The target is a RelE/ParE family toxin from a type II toxin-antitoxin system. The site lies toward its N terminus, where a strand and the helices after it present exposed backbone and a hydrophobic patch bordered by charged side chains.

Target sequence: MTYELEFSKNALKKFDKLNPQIAEQFIRKLEAILENPKIPKNKLSGSIDLYKIKLRSAGYRLVYKVKDDVVVVLVLDVDRRDSIYKSL

The starting design was a minibinder of 92 residues: SEALEKKYGSEGLSPEARRDVDELRREVEEVKRKFDEGLLSEEELEEKGREFRRKIRELYKKYPKSQHRELFFHYVELNFRLQKIEYAMARQ

The two are predicted to dock like this:
């Protein structure tokens, strides 16, 4: 069964503001992972269920959570990599 | 999205698939209209959300895989609109 795709309130707001070309690239990558979203190499260190998608050339990063109990991929955040690191 | 479809080799939607997607779009637009007019209940929004997800799954079954990429873009766009309504209603 393919996972459903949802966005948190934070992620929805940020995604809505993305350049359309960047948004389309993320949508393509999200489509590709929905059949099997638990990709070990993309798992965030120290997390149980958080994963990342990077647009390396564009310098963007997206974080999603895999909620197996409800079969949902929940996008939690999207931002430029340097902006995310600066906020830490 | 036309450039991405050409890059990834997607066929796009048949006329029948486009009509089905247009119907879903109109349904989502009606939910938005009812919300804007103060006529949408939380229960109705939940029902429309379940119905939308069911109809999307049926489109994936009905149409060949060559059309699924464009279906996915429409699914994301329409689901986005519904989620905005859900969050806006929760704020009330």
């Amino acid at each position: 069964m393919t996972y459903e795709l949802e966005f948190s309130k934070n992620a929805l707001k940020k995604f809505d503001k993305l350049n359309p070309q960047i948004a389309e690239q993320f949508i393509r990558k999200l489509e590709a992972i929905l059949e099997n979203p638990k990709i070990p190499k993309n798992k965030l260190s120290g997390s149980i269920d958080l994963y990342k998608i990077k647009l390396r050339s564009a310098g963007y990063r997206l974080v999603y959570k895999v909620k197996d109990d409800v079969v949902v991929v929940l996008v939690l955040d999207v931002d430029r990599r340097d902006s995310i690191y600066k906020s830490l | 999205s036309e450039a991405l479809e050409k890059k990834y080799g997607s066929e796009g939607l048949s006329p029948e698939a486009r009509r089905d997607v247009d119907e879903l779009r109109r349904e989502v637009e009606e939910v938005k209209r009812k919300f804007d007019e103060g006529l949408l209940s939380e229960e109705e929004l939940e029902e429309k959300g379940r119905e939308f997800r069911r109809k999307i799954r049926e489109l994936y079954k009905k149409y060949p895989k060559s059309q699924h990429r464009e279906l996915f873009f429409h699914y994301v766009e329409l689901n986005f609109r519904l989620q905005k309504i859900e969050y806006a209603m929760a704020r009330q």

All structures and effects on binding described here were computed, so they are plausible estimates rather than measurements.

In the starting model, the binder's third helix did most of the work. Its F72, F73 and V76 gathered around target I27, while F80 lay against target F7, L12, F15 and D16. Binder Y75, N79, Q83 and Y87 made hydrogen bonds along the target backbone from L5 to K9. This design was the first running best, and each trial was built on the running best and compared with it.

In the first trial, L4Y+Q83Y was predicted to impair binding severely. Binder L4, in a loop, had only grazed target E24, but Q83 in the third helix had hydrogen-bonded to target E6 and the backbone of F7. A tyrosine may have been too bulky so close to the strand. The variant could not be placed reliably on the target, however, so neither replacement could be singled out. The starting design stayed.

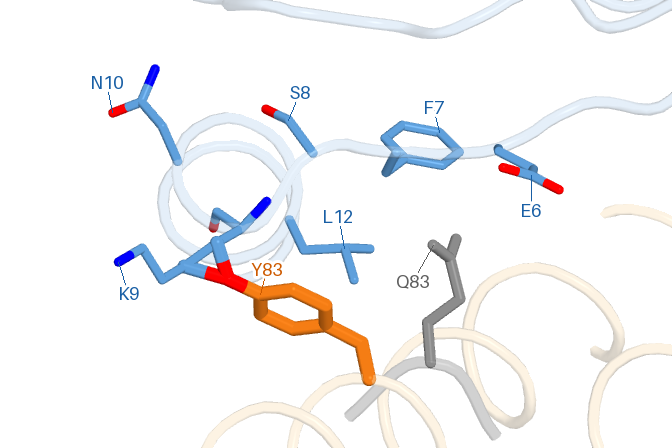
Q83Y is shown near target E6, F7 and L12, with the old side chain gray, the new one orange and target residues blue. Here and below, any dashes link polar atoms that lie close in one sampled model; only those that persist from model to model count as bonds in the text.

R69P+F80M was flagged for a large predicted gain in affinity. Proline in the binder's loop removed an arginine that had sat against the like charge of target R28. In the third helix, methionine kept the phenylalanine's contacts with target F7, L12 and F15 but no longer touched D16. Relief of repulsion could have helped, as could a flexible side chain settling into the hydrophobic patch, and this trial alone did not separate them. Both replacements went into the running best.

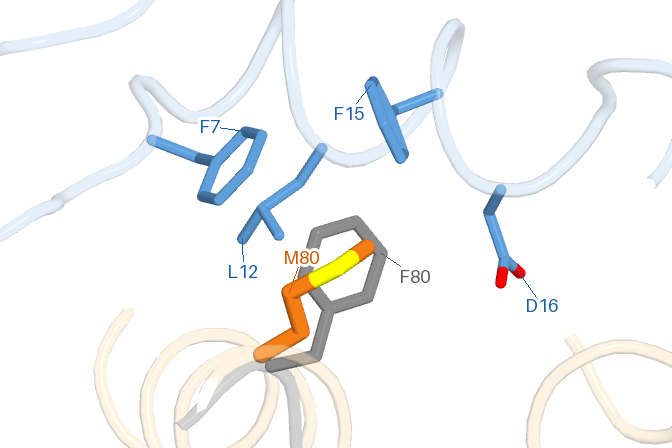
F80M is shown beside target F7, L12, F15 and D16.

With E86R+R91E, the binder was expected to bind more tightly. Neither of these third-helix positions had held a lasting contact in the running best. Afterward, E91 formed a salt bridge with target K9, and R86 brushed target E6, although binder Q83 lost its packing against target F7. Each new charge complemented its neighbor on the target, which probably explained the gain. The pair was carried forward.

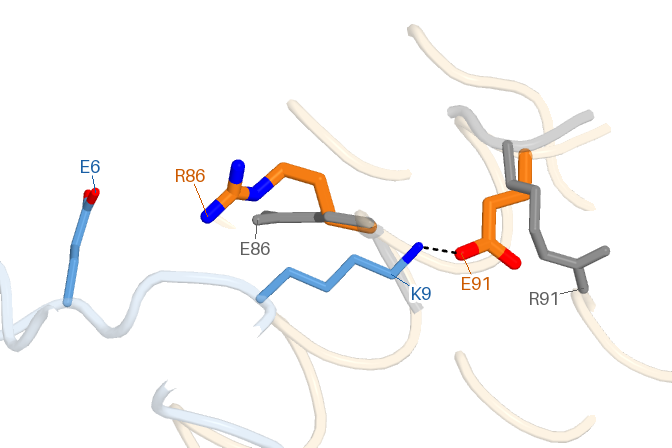
R91E and E86R are shown with target K9 and E6.

Introducing I56S gave tighter predicted binding. The isoleucine, in the binder's second helix, had made no persistent contact, and the serine only just reached target M1. Elsewhere, binder Y60 gained a hydrogen bond to target E31, and binder Q83 gained one to the backbone of target L5. The benefit therefore seemed indirect, perhaps because a smaller side chain let the helices settle differently. S56 joined the running best.

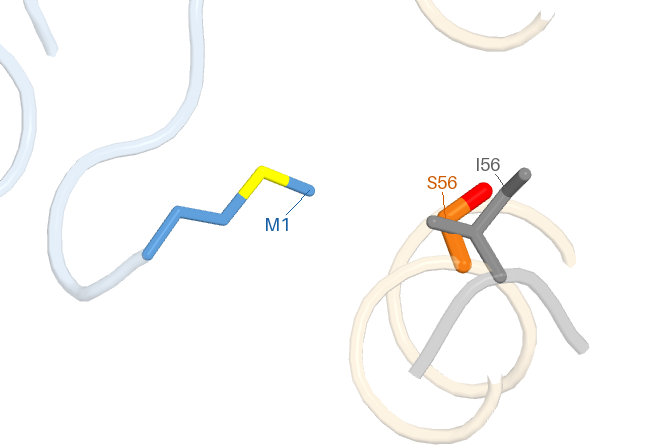
I56S is shown next to target M1.

For the P69W+Y87E variant, modelled affinity declined sharply. Binder Y87 had lain across target S8, K9 and L12 while hydrogen-bonding to the backbone of F7 and K9; glutamate merely touched K9. In the loop, tryptophan exchanged the backbone hydrogen bond that P69 now made to target R28 for packing against target E24, I27 and R28. It may have crowded binder F73, which lost contact with E24 and R28. Either replacement could have done harm, and neither was kept.

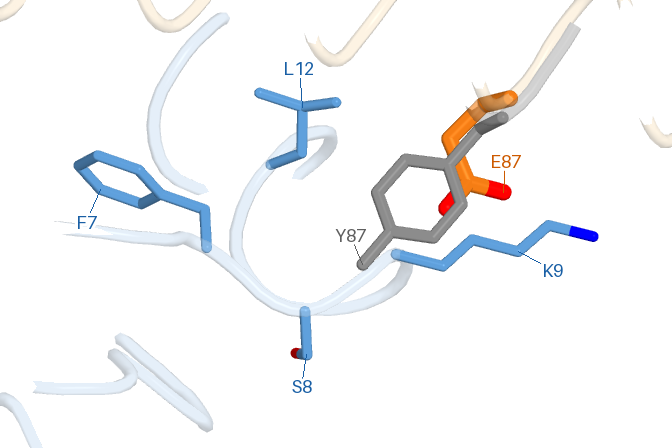
Y87E is shown against target F7, S8, K9 and L12.

The likely effect of Y8H+R57G was that binding became neither stronger nor weaker. Binder loop residue 8 traded packing against target I27 for a hydrogen bond to target E24, while glycine in the second helix removed the salt bridge to target E4. That bridge may have been worth little, as is common for ion pairs near water, or the new bond may have offset its loss. The running best was unchanged.

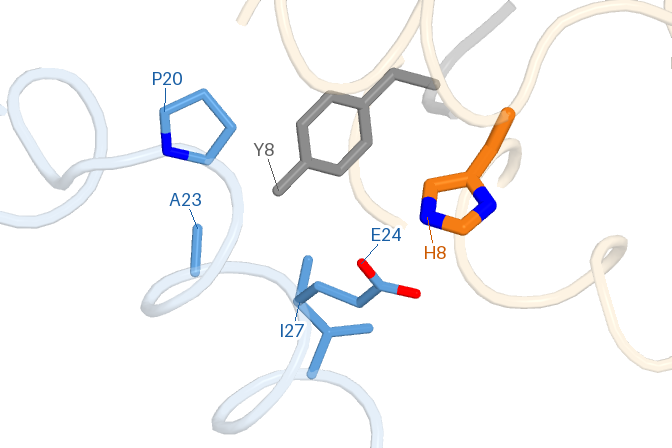
Y8H is shown near target P20, A23, E24 and I27.

When introduced into this binder, Y87R+E91R was predicted to impair binding greatly. Arginine at 87 retained the hydrogen bond to the backbone of target F7 but lost the one to K9, along with the ring's packing. Arginine at 91 turned the salt bridge with target K9 into a meeting of like charges. This end of the helix had probably become too positive for a neighboring lysine, and new contacts from the binder's N terminus did not compensate. The variant was dropped.

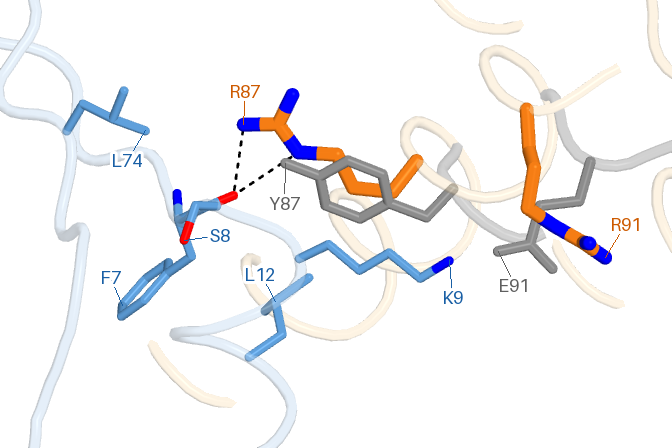
Y87R and E91R are shown with target F7, S8, K9 and L12.

F72Q was flagged for a large loss of predicted affinity. The phenylalanine, early in the binder's third helix, had reached target M1, I27, E31 and L34, whereas glutamine touched only E31. Binder Y75 also lost its hydrogen bond to the backbone of target L5. As a lone replacement, this tied the loss to position 72, most likely because a polar amide could not cover the hydrophobic surface as the ring had. F72 stayed.

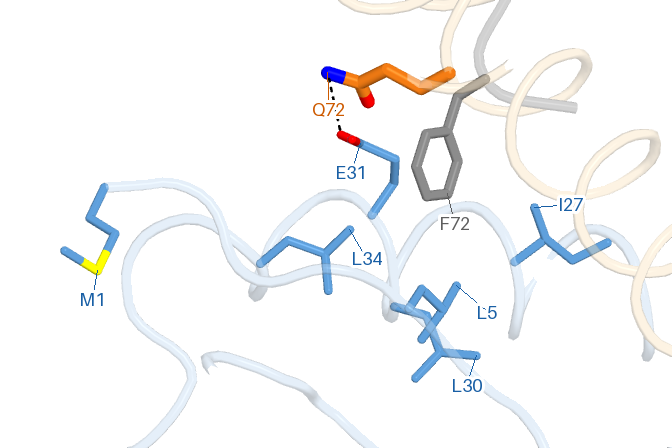
F72Q is shown among target M1, L5, I27, L30, E31 and L34.

With R86P+E91D, the binder was expected to bind less tightly. Aspartate kept the charge at 91 but was apparently too short to reach target K9, and the salt bridge disappeared. Proline gave up a glancing contact with target E6 and, lacking an amide hydrogen, may have distorted the third helix. In keeping with that, neighboring Y87 lost its hold on target S8 and the backbone of F7. Neither replacement was retained.

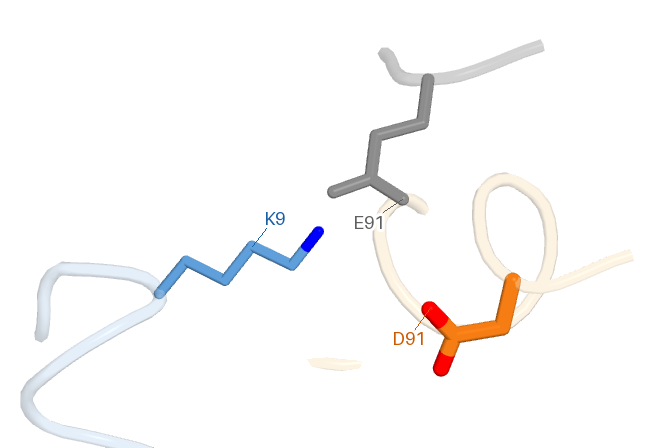
E91D is shown near target K9, with the old binder laid onto the new pose.

Introducing F73G+M80F gave much looser binding in the model. Binder F73 had rested on target E24, I27 and R28, while glycine scarcely reached I27 and is also a poor helix former. The restored F80 touched target F7, L12 and F15 just as methionine had, but binder Y60, Y75 and V76 each lost a contact. Lost packing at 73, a stiffer ring at 80, or both could have unseated the helix. The running best stood.

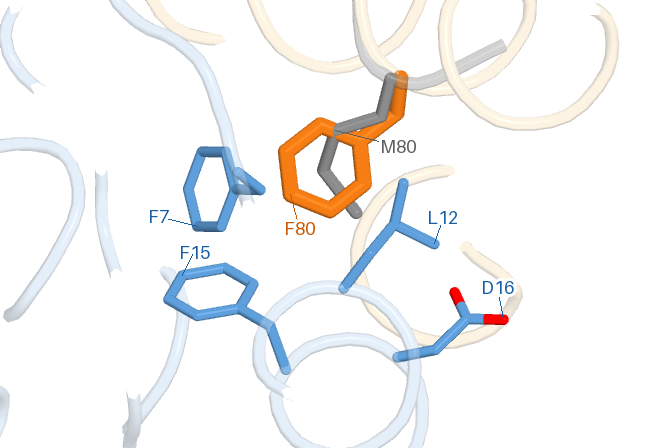
M80F is shown beside target F7, L12, F15 and D16.

For the E5D+Y8D variant, computed affinity held about steady. Binder loop position 5 had no lasting contact with either acid, and aspartate at 8 gave up the tyrosine's packing against target I27. That contact thus appeared peripheral, perhaps because the third helix also covered I27. The pair was not adopted.

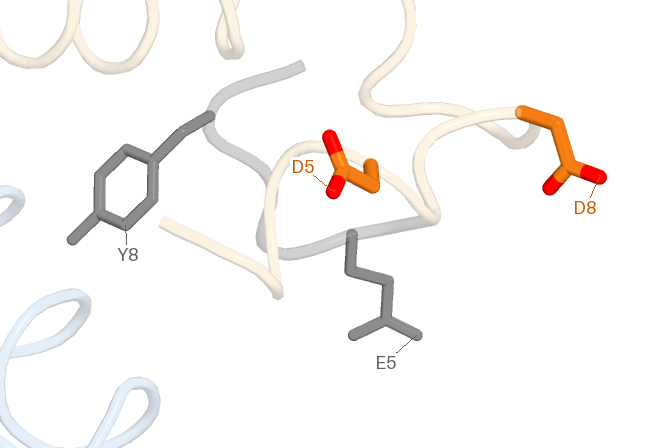
Y8D and E5D are shown with the old binder laid onto the new pose and no target residue close enough to draw.

The predicted effect of M80I+K84D was that binding got far weaker. Isoleucine still met target F7, L12 and F15, though its branching near the backbone may have fitted less comfortably. One helical turn along, binder K84 had lain against target L12 and paired with target D16. Aspartate lost that salt bridge and most of the packing, and put a negative charge on a face directed toward D16. The blame could not be divided, and both were discarded.

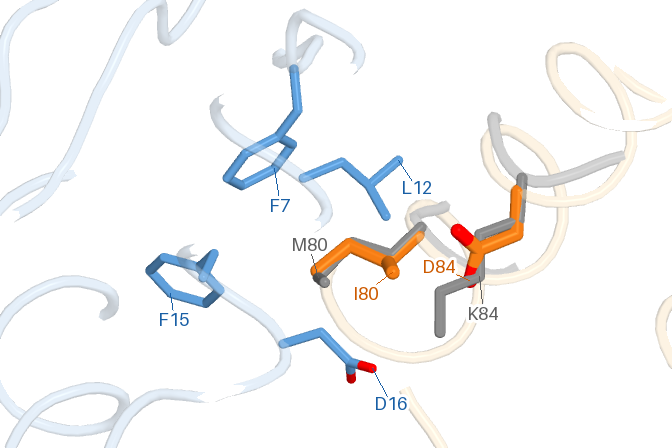
M80I and K84D are shown with target F7, L12, F15 and D16.

Put back into this binder, the original loop arginine, P69R, had essentially no predicted effect on binding. The backbone hydrogen bond to target R28 gave way to a close approach of positive charges, apparently at little cost. This suggested that F80M had supplied most of the earlier gain from R69P+F80M, although the binder had changed elsewhere in between. The running best kept its proline.

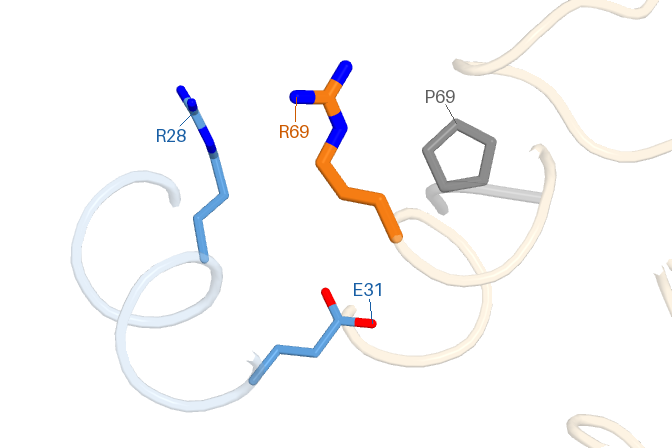
P69R is shown near target R28 and E31.

Q83E+Y87H came up as probably neutral for predicted affinity. Binder E83 sat near the like charge of target E6 and lost the bond to the L5 backbone, yet kept the one to F7. Histidine preserved the tyrosine's hydrogen bonds to the backbone of target F7 and K9 and its packing against S8 and K9, giving up L12. A ring able to donate a hydrogen bond seemed to be what suited position 87. The running best did not change.

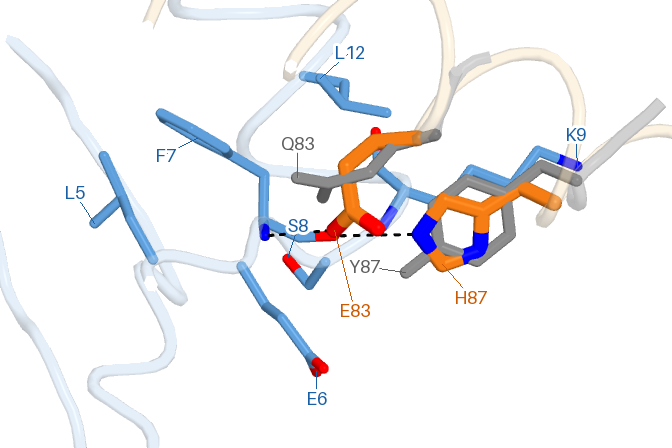
Y87H and Q83E are shown along target L5, E6, F7, S8, K9 and L12.

With Y60F+K84Q, the binder was expected to bind about as tightly as before. Without its hydroxyl, residue 60 in the second helix lost its hydrogen bond to target E31 and its contact with M1. Glutamine at 84 lost the salt bridge to target D16 but still lay against L12. Neither polar interaction looked essential, so any harm from the earlier K84D more likely came from its negative charge or short reach. The pair was not carried forward.

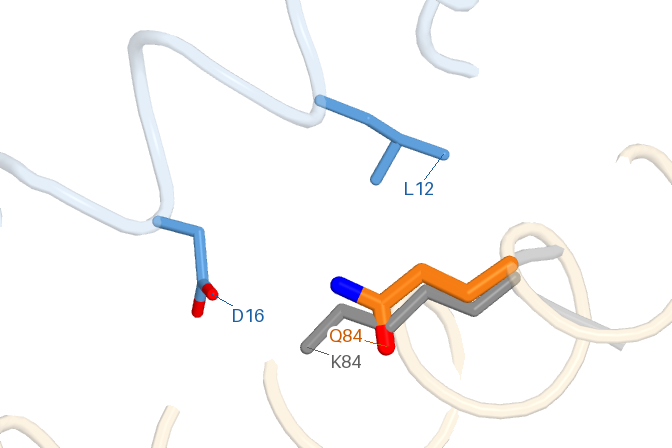
K84Q is shown beside target L12 and D16.

Introducing Y8I+F73Q left modelled binding roughly steady. Binder position 8 again let go of target I27. Glutamine at 73 lost target R28 but stayed against E24 and I27 and added a hydrogen bond to the E24 backbone. Unlike position 72, this one accepted an amide, plausibly because its surroundings were more polar and the side chain remained long enough to pack. The running best was retained.

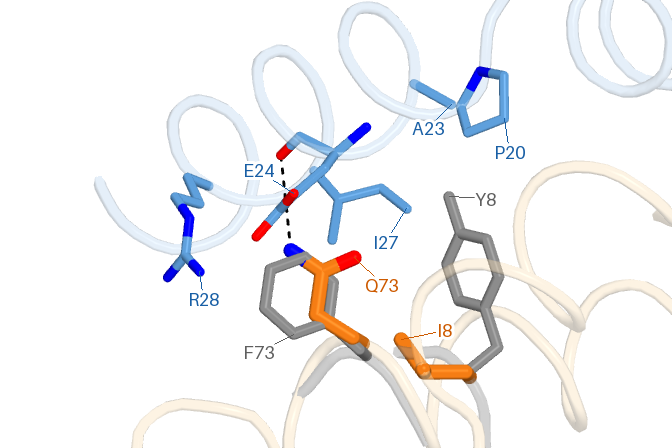
F73Q and Y8I are shown with target P20, A23, E24, I27 and R28.

For the Y75A+Y87F variant, predicted affinity declined. Alanine removed binder Y75's packing against target M1 and its hydrogen bonds to target E4 and the L5 backbone. Phenylalanine at 87 still covered target S8, K9 and L12 but had no hydroxyl to offer the backbone of F7 and K9. Looser anchoring along the strand was a reasonable explanation, though the share of each tyrosine was unresolved. Both tyrosines stayed.

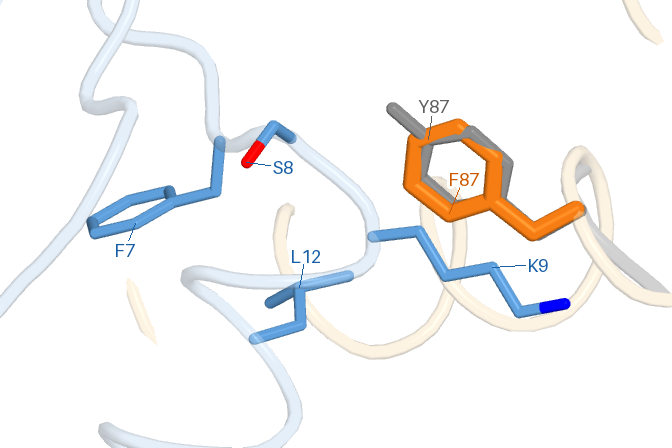
Y87F is shown against target F7, S8, K9 and L12.

The expected effect of K65Y+P69Q was weaker binding. In the binder's loop, tyrosine lost the lysine's faint contact with target E31, and glutamine only skimmed target R28 and E31, without the backbone hydrogen bond to R28. These contacts did not explain the result well, since P69R had lost the same bond without penalty. The variant was set aside.

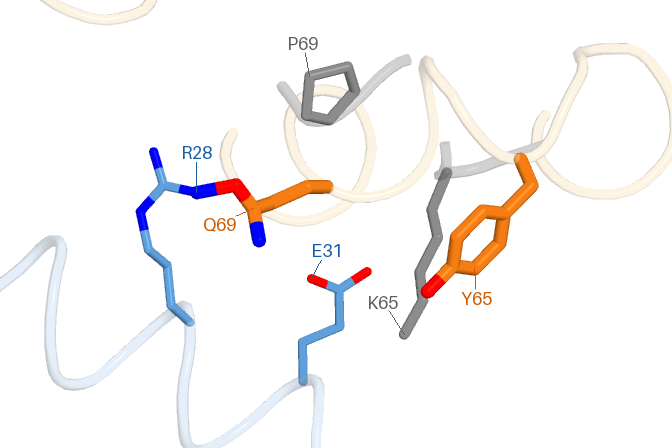
P69Q and K65Y are shown near target R28 and E31.

The best design overall came from the fourth trial and carried I56S+R69P+F80M+E86R+R91E. It was predicted to bind far better than the start, with a confidently modelled interface.

Final sequence: SEALEKKYGSEGLSPEARRDVDELRREVEEVKRKFDEGLLSEEELEEKGREFRRKSRELYKKYPKSQHPELFFHYVELNMRLQKIRYAMAEQ

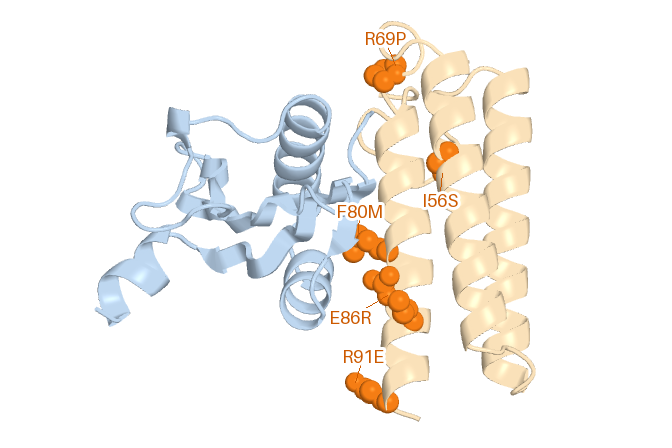
The whole final complex is shown with the target pale blue, the binder pale orange and the side chains that differ from the start as orange spheres.

Taken together, the predictions favored a helix that covered the target's hydrophobic patch while hydrogen-bonding to its backbone from L5 to K9. For packing, they favored phenylalanine at binder position 72, against target I27 and L34, and methionine at 80, against target F7, L12 and F15, with V76 between them. Binder Y75, N79, Q83 and Y87 followed the target backbone, and position 87 did best with a hydrogen-bonding ring, tyrosine or histidine. At the edges, they favored glutamate at 91 facing target K9, together with arginine at 86, and serine over isoleucine at 56. Glutamine was tolerated at 73 and 84, and positions 8, 57 and 60 looked forgiving.

The clearest thing to avoid was trading the ring at 72 for a polar side chain. Paired replacements also argued, less directly, against glycine at 73, alanine at 75, phenylalanine or isoleucine at 80, tyrosine at 83, aspartate at 84, proline at 86, glutamate or arginine at 87, and a short or positive side chain at 91.